Substitutions in a nanobody directed at a Desulfonatronospira HPt domain

A histidine exposed on the side of a helix is the hallmark of HPt domains, which use it to relay phosphoryl groups. The target here is an HPt domain-containing protein from Desulfonatronospira, possibly a single domain of it, and the binder is a 122-residue nanobody. All structures and binding effects described are computed, and none has been measured.

Target sequence: MDKSQAYLENLDKIFSGDKALILKACQSFIKHSKTYMEIIHEAHRHKNGPELKRIAHSFKASFVMFGDADAQNAACDLEKIGADDKWDNCATKIKNFNDQLQNSIYHIQKILDSKFESI

Starting nanobody: QVQLVESGGGVVQAGGSLRLSCAASGSIDDILIMAWYRQAPGNVRRLVAAILAEADDTNYEDSVRGRFTISRDNAENTVSLQMNSLKPEDTAIYYCNVVWLDGDAHRVEMSWGQGTQVTVSS

Folding the sequences together gives this model.
């Protein structure tokens, strides 16, 4: 199954088919993802556990809404690093998270570009 | 778990104003979307306004844009709908709706209020 179509099906279920609300949620995700990724890198650099946890939690919520288990798990890993203040594998976990995030951005952008016409 | 209590409905003359409130009990940090729907007699329930917790982005039905304002108060776990320049066409039962994350179950849930009547007389 096309991952963009799977995302759209989950969003459609949650928003009861309200296309305007789905578009707004997708736009919000794209708009904030770059800024939030910068915050993750700064939190890693400064060992700011509370901030890493906060941003990772926000991304986790988005990925649950999309129905993306792999992205959810990547966000959970960062959230746990922030909560536990144990940074040993953080760079590796951030790389995995960013890979998942870029894949998600691609699929959300595809939904936005199609305006639900052809996915 | 999130439970919703709506208030603020009533009877008002056309051109008047009302403010609806919806108090959510439970973890507000897990709320993703707060919204107001309305159902006029003989019609289906339709979205009026929504606010996304992420970045406080808002969405409005075209017929209420510029007249209604949705807002939330994180300190009080409350979403409000300020309704100005009310018209007889706004007469309906208004329902609070919350989409929230059940973090332990890794799924999204939806909760509805009981509804509050708004009646706009000419």
């Amino acid at each position: 199954m096309d991952k963009s179509q799977a995302y759209l099906e989950n969003l459609d279920k949650i928003f009861s088919g309200d296309k305007a609300l789905i578009l707004k949620a997708c736009q919000s995700f794209i708009k904030h993802s770059k800024t939030y990724m910068e915050i993750i890198h700064e939190a890693h650099r400064h060992k700011n556990g509370p901030e890493l946890k906060r941003i990772a939690h926000s991304f986790k919520a988005s990925f649950v809404m999309f129905g993306d288990a792999d992205a959810q798990n990547a966000a959970c890993d960062l959230e746990k690093i922030g909560a536990d203040d144990k940074w040993d594998n953080c760079a590796t976990k951030i790389k995995n998270f960013n890979d998942q995030l870029q894949n998600s951005i691609y699929h959300i952008q595809k939904i936005l570009d199609s305006k639900f016409e052809s996915i | 778990q999130v439970q919703l209590v709506e208030s603020g409905g009533g009877v008002v003359q056309a051109g008047g104003s009302l403010r609806l409130s919806c108090a959510a009990s439970g973890s507000i940090d897990d709320i993703l979307i707060m919204a107001w729907y309305r159902q006029a007699p003989g019609n289906v329930r339709r979205l009026v306004a929504a606010i996304l917790a992420e970045a406080d982005d808002t969405n409005y039905e075209d017929s209420v844009r510029g007249r209604f304002t949705i807002s939330r108060d994180n300190a009080e776990n409350t979403v409000s709908l300020q309704m100005n320049s009310l018209k007889p066409e706004d007469t309906a039962i208004y329902y609070c709706n919350v989409v929230w994350l059940d973090g332990d179950a890794h799924r999204v849930e939806m909760s509805w209020g009981q509804g509050t009547q708004v009646t706009v007389s000419s």

Numbering runs sequentially along each chain, without an antibody scheme. Residues belong to the nanobody unless identified as the target's. Each trial modifies the incumbent, meaning the best design so far, and is compared with it.

Trial 1. Phenylalanine in place of Leu52, asparagine in place of His106 and lysine in place of Met110 are together predicted to boost binding. In CDR2, Phe52 keeps the leucine's contacts with target Lys24 and Ala25 and also reaches target Leu21. In CDR3, two marginal contacts give way to hydrogen bonds: Asn106 bonds to target Gln72, and Lys110 to target Ser16 and the backbone of target Ile14. Asp57 also gains a bond to target His32. Any of these could contribute, and all three substitutions are carried forward.

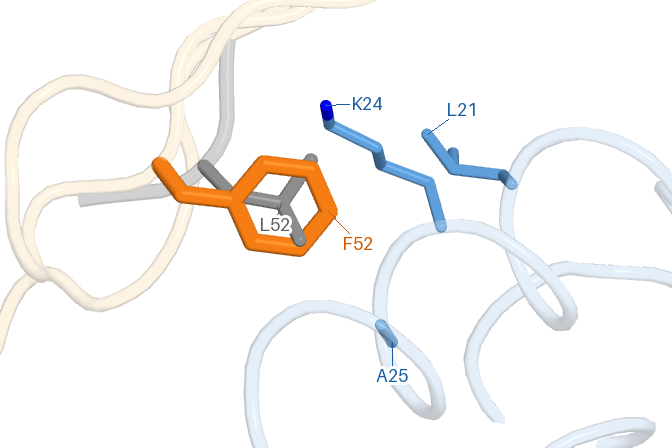
Phenylalanine (orange) in place of Leu52 (gray), with target Leu21, Lys24 and Ala25 in blue. Each close-up shows one of several predicted models, with close polar atoms joined by dashes; a bond that most other predictions lack is treated as absent in the text.

Trial 2. Leucine in place of Asp57 is predicted to impair binding. The CDR2 aspartate hydrogen-bonds to target Ser28 and His32, whereas leucine only grazes target Lys24 and Ser28. Phe52 gains contact with target Phe15, but Lys110 loses its backbone bond to target Ile14. This polar patch appears to need a hydrogen-bonding partner, and Asp57 stays.

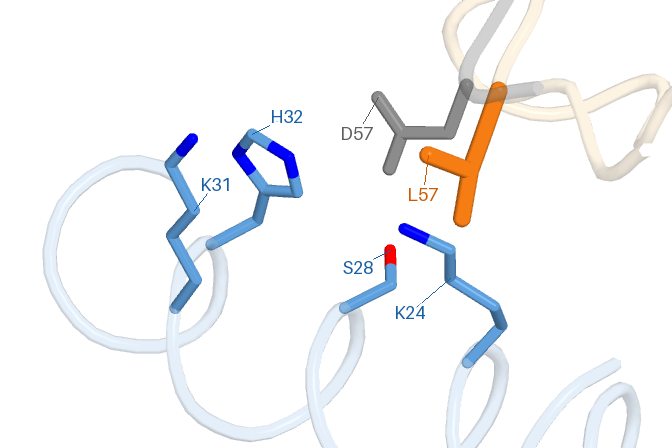
Leucine in place of Asp57, near target Lys24, Ser28, Lys31 and His32.

Trial 3. Serine in place of Ala55 is predicted to be neutral. Either small side chain rests against target His32 from CDR2, and the added hydroxyl finds no partner on the target. The incumbent stands.

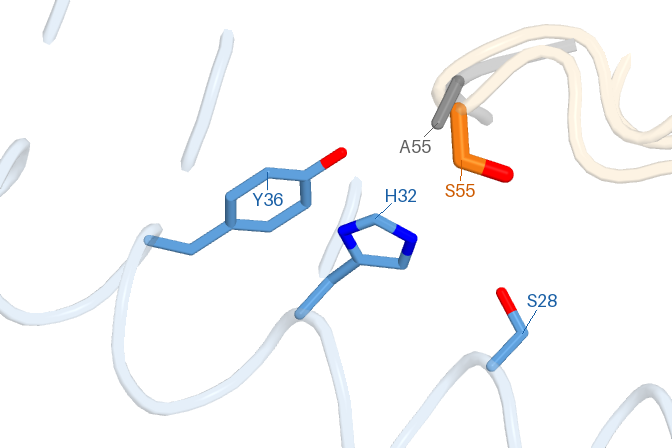
Serine in place of Ala55, near target Ser28, His32 and Tyr36.

Trial 4. Glycine in place of Asp30, combined with serine in place of Ala55, is predicted to be advantageous. Asp30 in CDR1 only brushes target His57, and glycine makes no lasting contact, but neighbouring Asp29 now hydrogen-bonds to that histidine. Ser55 this time bonds to target Ser28. Glu54 gains packing against target Ser58, while framework Leu47 leaves target Asp18. Since serine alone is neutral, the gain seems to require glycine, which may let CDR1 settle differently. Both substitutions enter the incumbent.

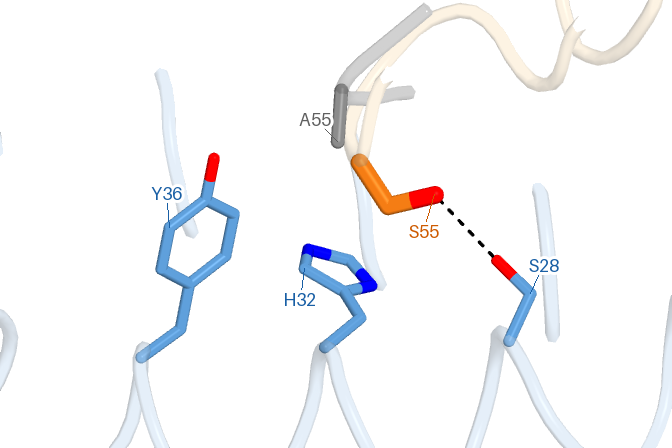
Serine in place of Ala55 in the double variant, near target Ser28, His32 and Tyr36.

Trial 5. Phenylalanine in place of Arg107 is predicted to diminish binding. Both side chains merely skim target Val64 from CDR3, so the contacts do not explain the loss. Arginine is kept.

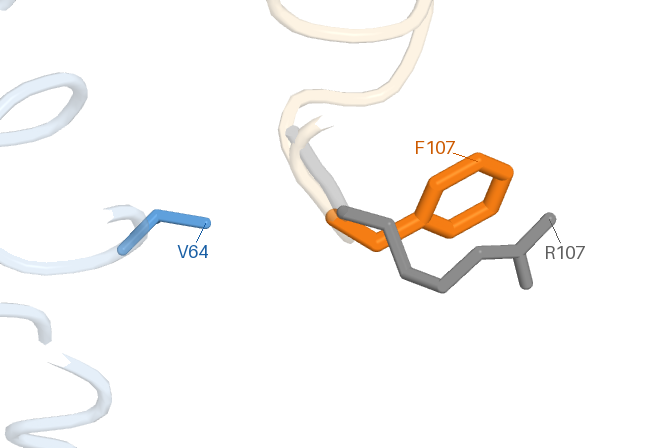
Phenylalanine in place of Arg107, beside target Val64.

Trial 6. With tyrosine in place of Phe52, the predicted effect is deleterious. The ring still lies against target Lys24 and Ala25, but a hydrogen bond to the backbone of target Leu21 replaces the packing against that residue. Nonpolar contact seems worth more here than a hydroxyl that must shed water to bind. Phe52 remains.

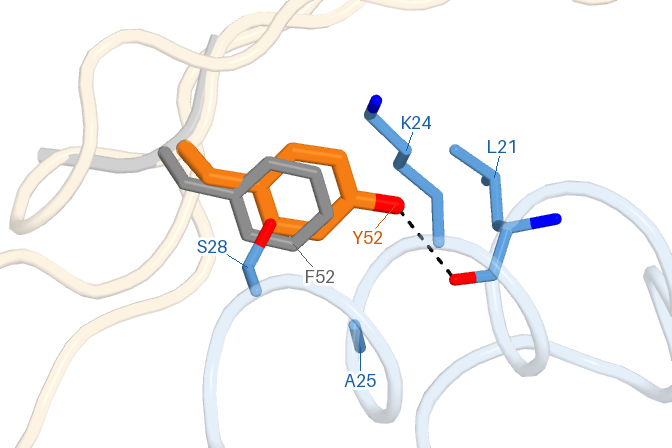
Tyrosine in place of Phe52, near target Leu21, Lys24, Ala25 and Ser28.

Trial 7. Valine in place of Leu32 is predicted to be damaging. From CDR1, leucine spans target Ala61 and Met65, while valine retains only the methionine. The shorter side chain probably leaves part of this hydrophobic surface uncovered, and it is not adopted.

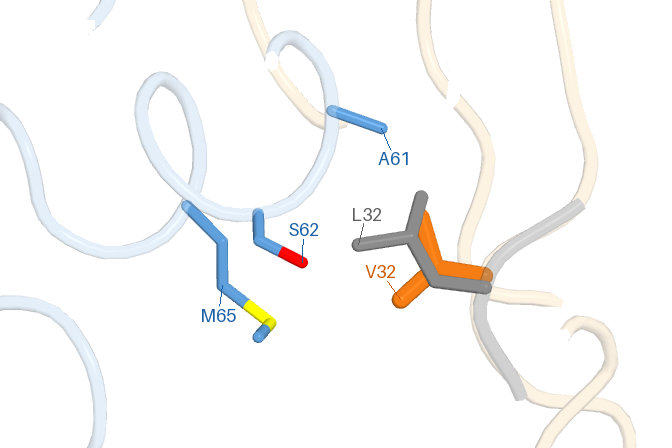
Valine in place of Leu32, near target Ala61, Ser62 and Met65.

Trial 8. Aspartate in place of Phe52, glutamate in place of Thr58 and glutamate in place of Leu101 are jointly predicted to impair binding severely. The nanobody can no longer be placed reliably, so the new contacts are unknown. Thr58 lies at the margin near target Lys24, but Phe52 covers the patch around target Leu21, and Leu101 in CDR3 covers target Ala61 and Val64. Charging these nonpolar contacts is a plausible cause, though no substitution is isolated. None is kept.

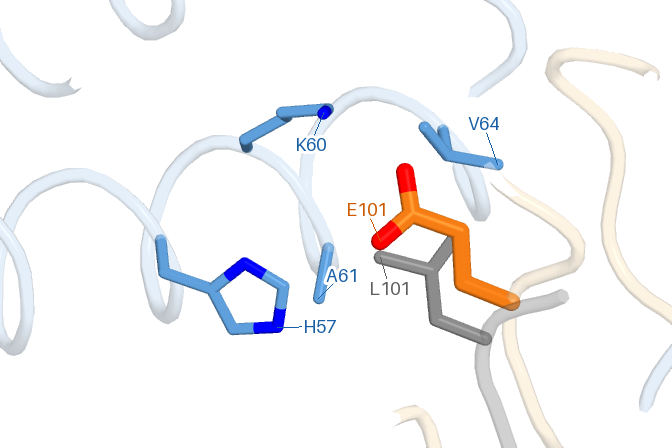
Glutamate in place of Leu101, near target His57, Lys60, Ala61 and Val64.

Trial 9. Aspartate in place of Asn59, lysine in place of Arg107 and alanine in place of Val108 are predicted to be strongly deleterious as a set. Position 59 still meets target Lys24, and position 107 remains peripheral. Val108 in CDR3, however, nestles among target Ile14, Val64 and Met65, where alanine makes only faint contact. Also lost are the bond from Asp29 to target His57 and the packing of Leu32 against target Met65 and Glu54 against target Tyr36. An underfilled hydrophobic cluster is a likely explanation, although the other substitutions may contribute. The incumbent is unchanged.

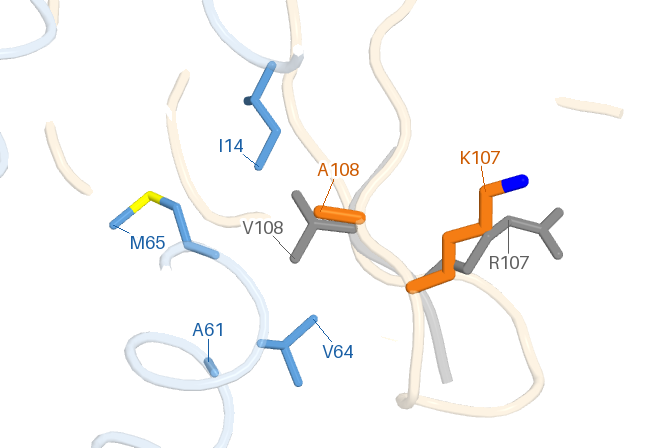
Alanine in place of Val108 and lysine in place of Arg107, with target Ile14, Ala61, Val64 and Met65.

Trial 10. Isoleucine in place of Val108 is predicted to be tolerated, with no clear gain. It engages the same target residues, Ile14, Val64 and Met65, suggesting that either branched side chain fills the space adequately. Valine stays.

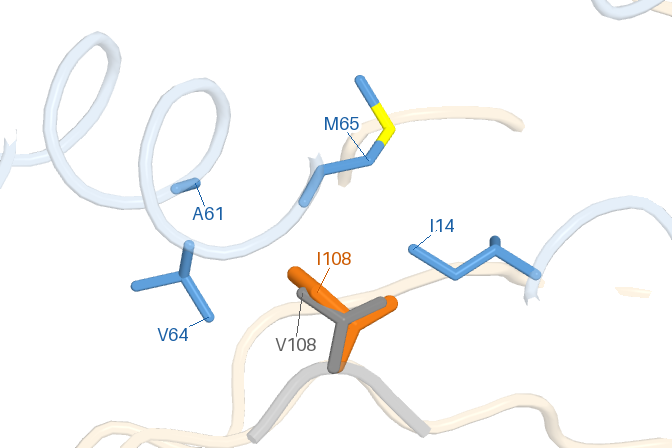
Isoleucine in place of Val108, near target Ile14, Ala61, Val64 and Met65.

Trial 11. Tyrosine in place of Leu32, tyrosine in place of Phe52 and isoleucine in place of Leu101 are together predicted to diminish binding sharply. The model yields no dependable arrangement of the complex. Tyr52 is already unfavorable alone, and a bulky ring at position 32 or altered branching at 101 may further disturb the fit around target Ala61. All three are discarded.

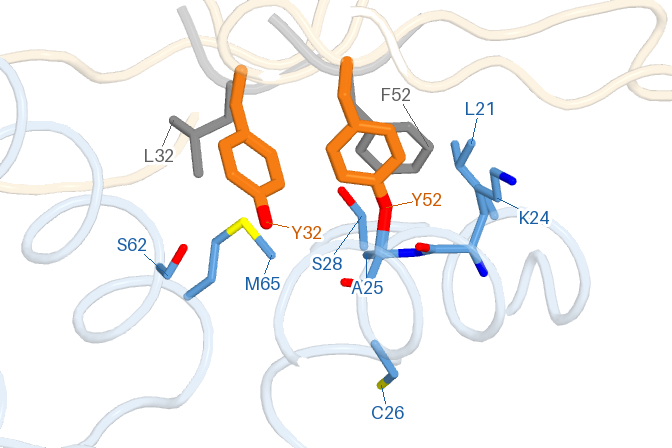
Tyrosines in place of Phe52 and Leu32, with target Leu21, Lys24, Ala25, Ser28, Ser62 and Met65 among the residues drawn.

Trial 12. Glutamate in place of Arg107 is predicted to be neutral. Contact with target Val64 stays slight, and the indifference to charge reversal suggests that the arginine's positive charge contributes little. The incumbent is retained.

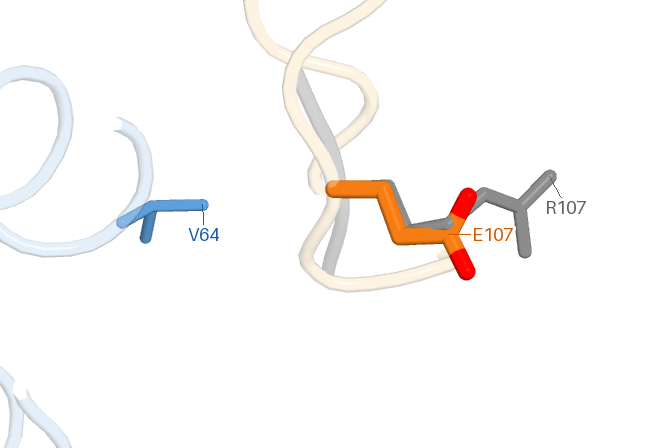
Glutamate in place of Arg107, beside target Val64.

Trial 13. Aspartate in place of Leu101 is predicted to be highly damaging. It keeps contact with target Val64 but loses target Ala61, and a hydrogen bond from Asp29 to target His57 disappears. A short, charged side chain probably covers this nonpolar surface poorly and is costly to remove from water. It is rejected.

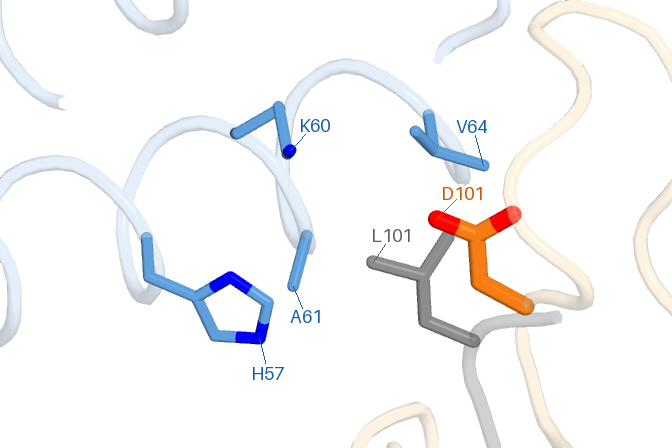
Aspartate in place of Leu101, near target His57, Lys60, Ala61 and Val64.

Trial 14. Tyrosine in place of Leu101 is predicted to improve binding. The ring preserves the contacts with target Ala61 and Val64 and extends to target His57 and Lys60, while Asp57 gains contact with target Lys24. This broader coverage appears to outweigh the loss of an Asp29 bond to target His57 and of Glu54 packing against target Ser58. Tyr101 joins the incumbent.

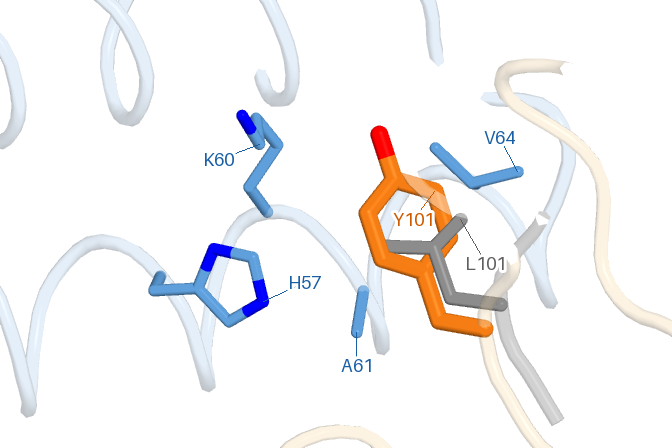
Tyrosine in place of Leu101, near target His57, Lys60, Ala61 and Val64.

Trial 15. Valine in place of Ile33, alanine in place of Glu54 and isoleucine in place of Val108 are predicted to be beneficial in combination. Val33 in CDR1 keeps the contact with target Phe15, and Ile108 keeps those of the valine. Ala54 in CDR2 still lies against target His32 and Tyr36 and bonds to the tyrosine through its backbone, but the glutamate's bond to target Ser58 is gone. Asp57 loses contact with target Lys24. These contacts offer no clear reason for the gain, and Ile108 alone was neutral in an earlier background. All three are carried forward.

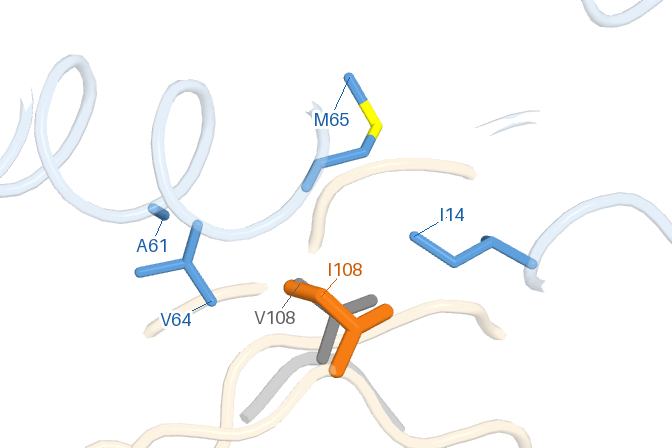
Isoleucine in place of Val108 in the triple variant, near target Ile14, Ala61, Val64 and Met65.

Trial 16. Methionine in place of Leu32, tyrosine in place of Trp100 and asparagine in place of Asp102 are predicted to be tolerated, without benefit. Methionine reaches target Ala61 and Met65 as leucine does, and CDR3 positions 100 and 102 form no persistent target contact before or after. The incumbent stands.

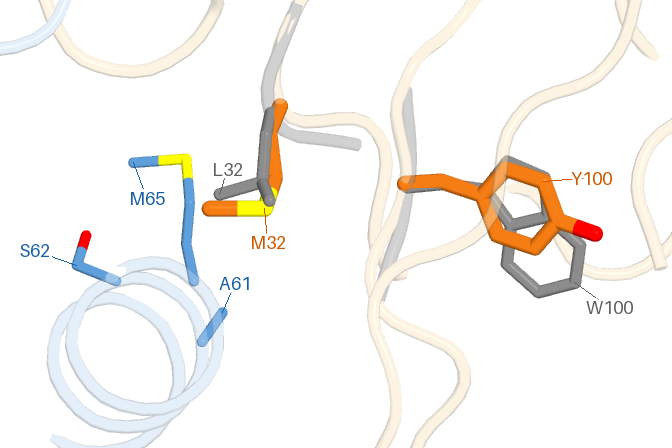
Methionine in place of Leu32 and tyrosine in place of Trp100, with target Ala61, Ser62 and Met65.

The best design overall is that of trial 15, which has a confidently modelled interface and is predicted to bind far better than the starting nanobody.

Final nanobody: QVQLVESGGGVVQAGGSLRLSCAASGSIDGILVMAWYRQAPGNVRRLVAAIFAASDDTNYEDSVRGRFTISRDNAENTVSLQMNSLKPEDTAIYYCNVVWYDGDANRIEKSWGQGTQVTVSS

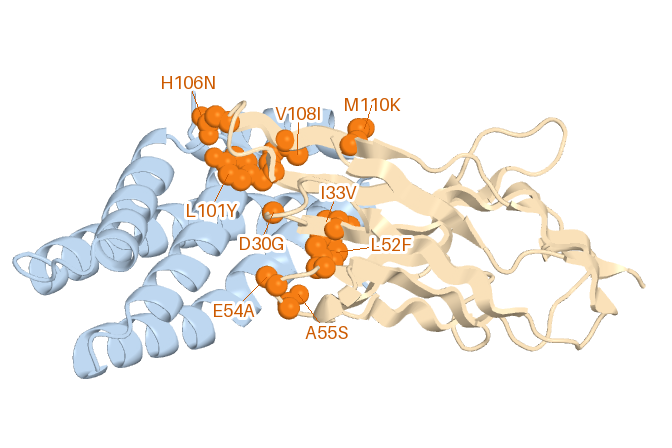
The final complex, with the target pale blue, the nanobody pale orange and side chains that differ from the start as orange spheres.

For this target, the predictions favor thorough nonpolar coverage of its helices. The target surface formed by Ile14, Ala61, Val64 and Met65 suits leucine or methionine at nanobody position 32, valine or isoleucine at 108, and tyrosine at 101, which also reaches target His57 and Lys60. Phenylalanine suits position 52, over target Leu21, Lys24 and Ala25, and a branched aliphatic residue at 33 meets target Phe15.

Around these contacts, the predictions favor polar partners. In the final model, Asp57 forms a salt bridge with target Lys31, Ser55 bonds to target Ser28, and the Ala54 backbone bonds to target Tyr36. Asn106 bonds to target Gln72, and Lys110 to target Ser16 and the Ile14 backbone. Gly30 is also retained, though of all these only Asp57 has its value shown by a single substitution. The predictions argue against aspartate at 101, tyrosine at 52, valine at 32, leucine at 57 and phenylalanine at 107. Less certainly, since they occur only in combinations, they also disfavor a charge at 52, tyrosine at 32 and alanine at 108.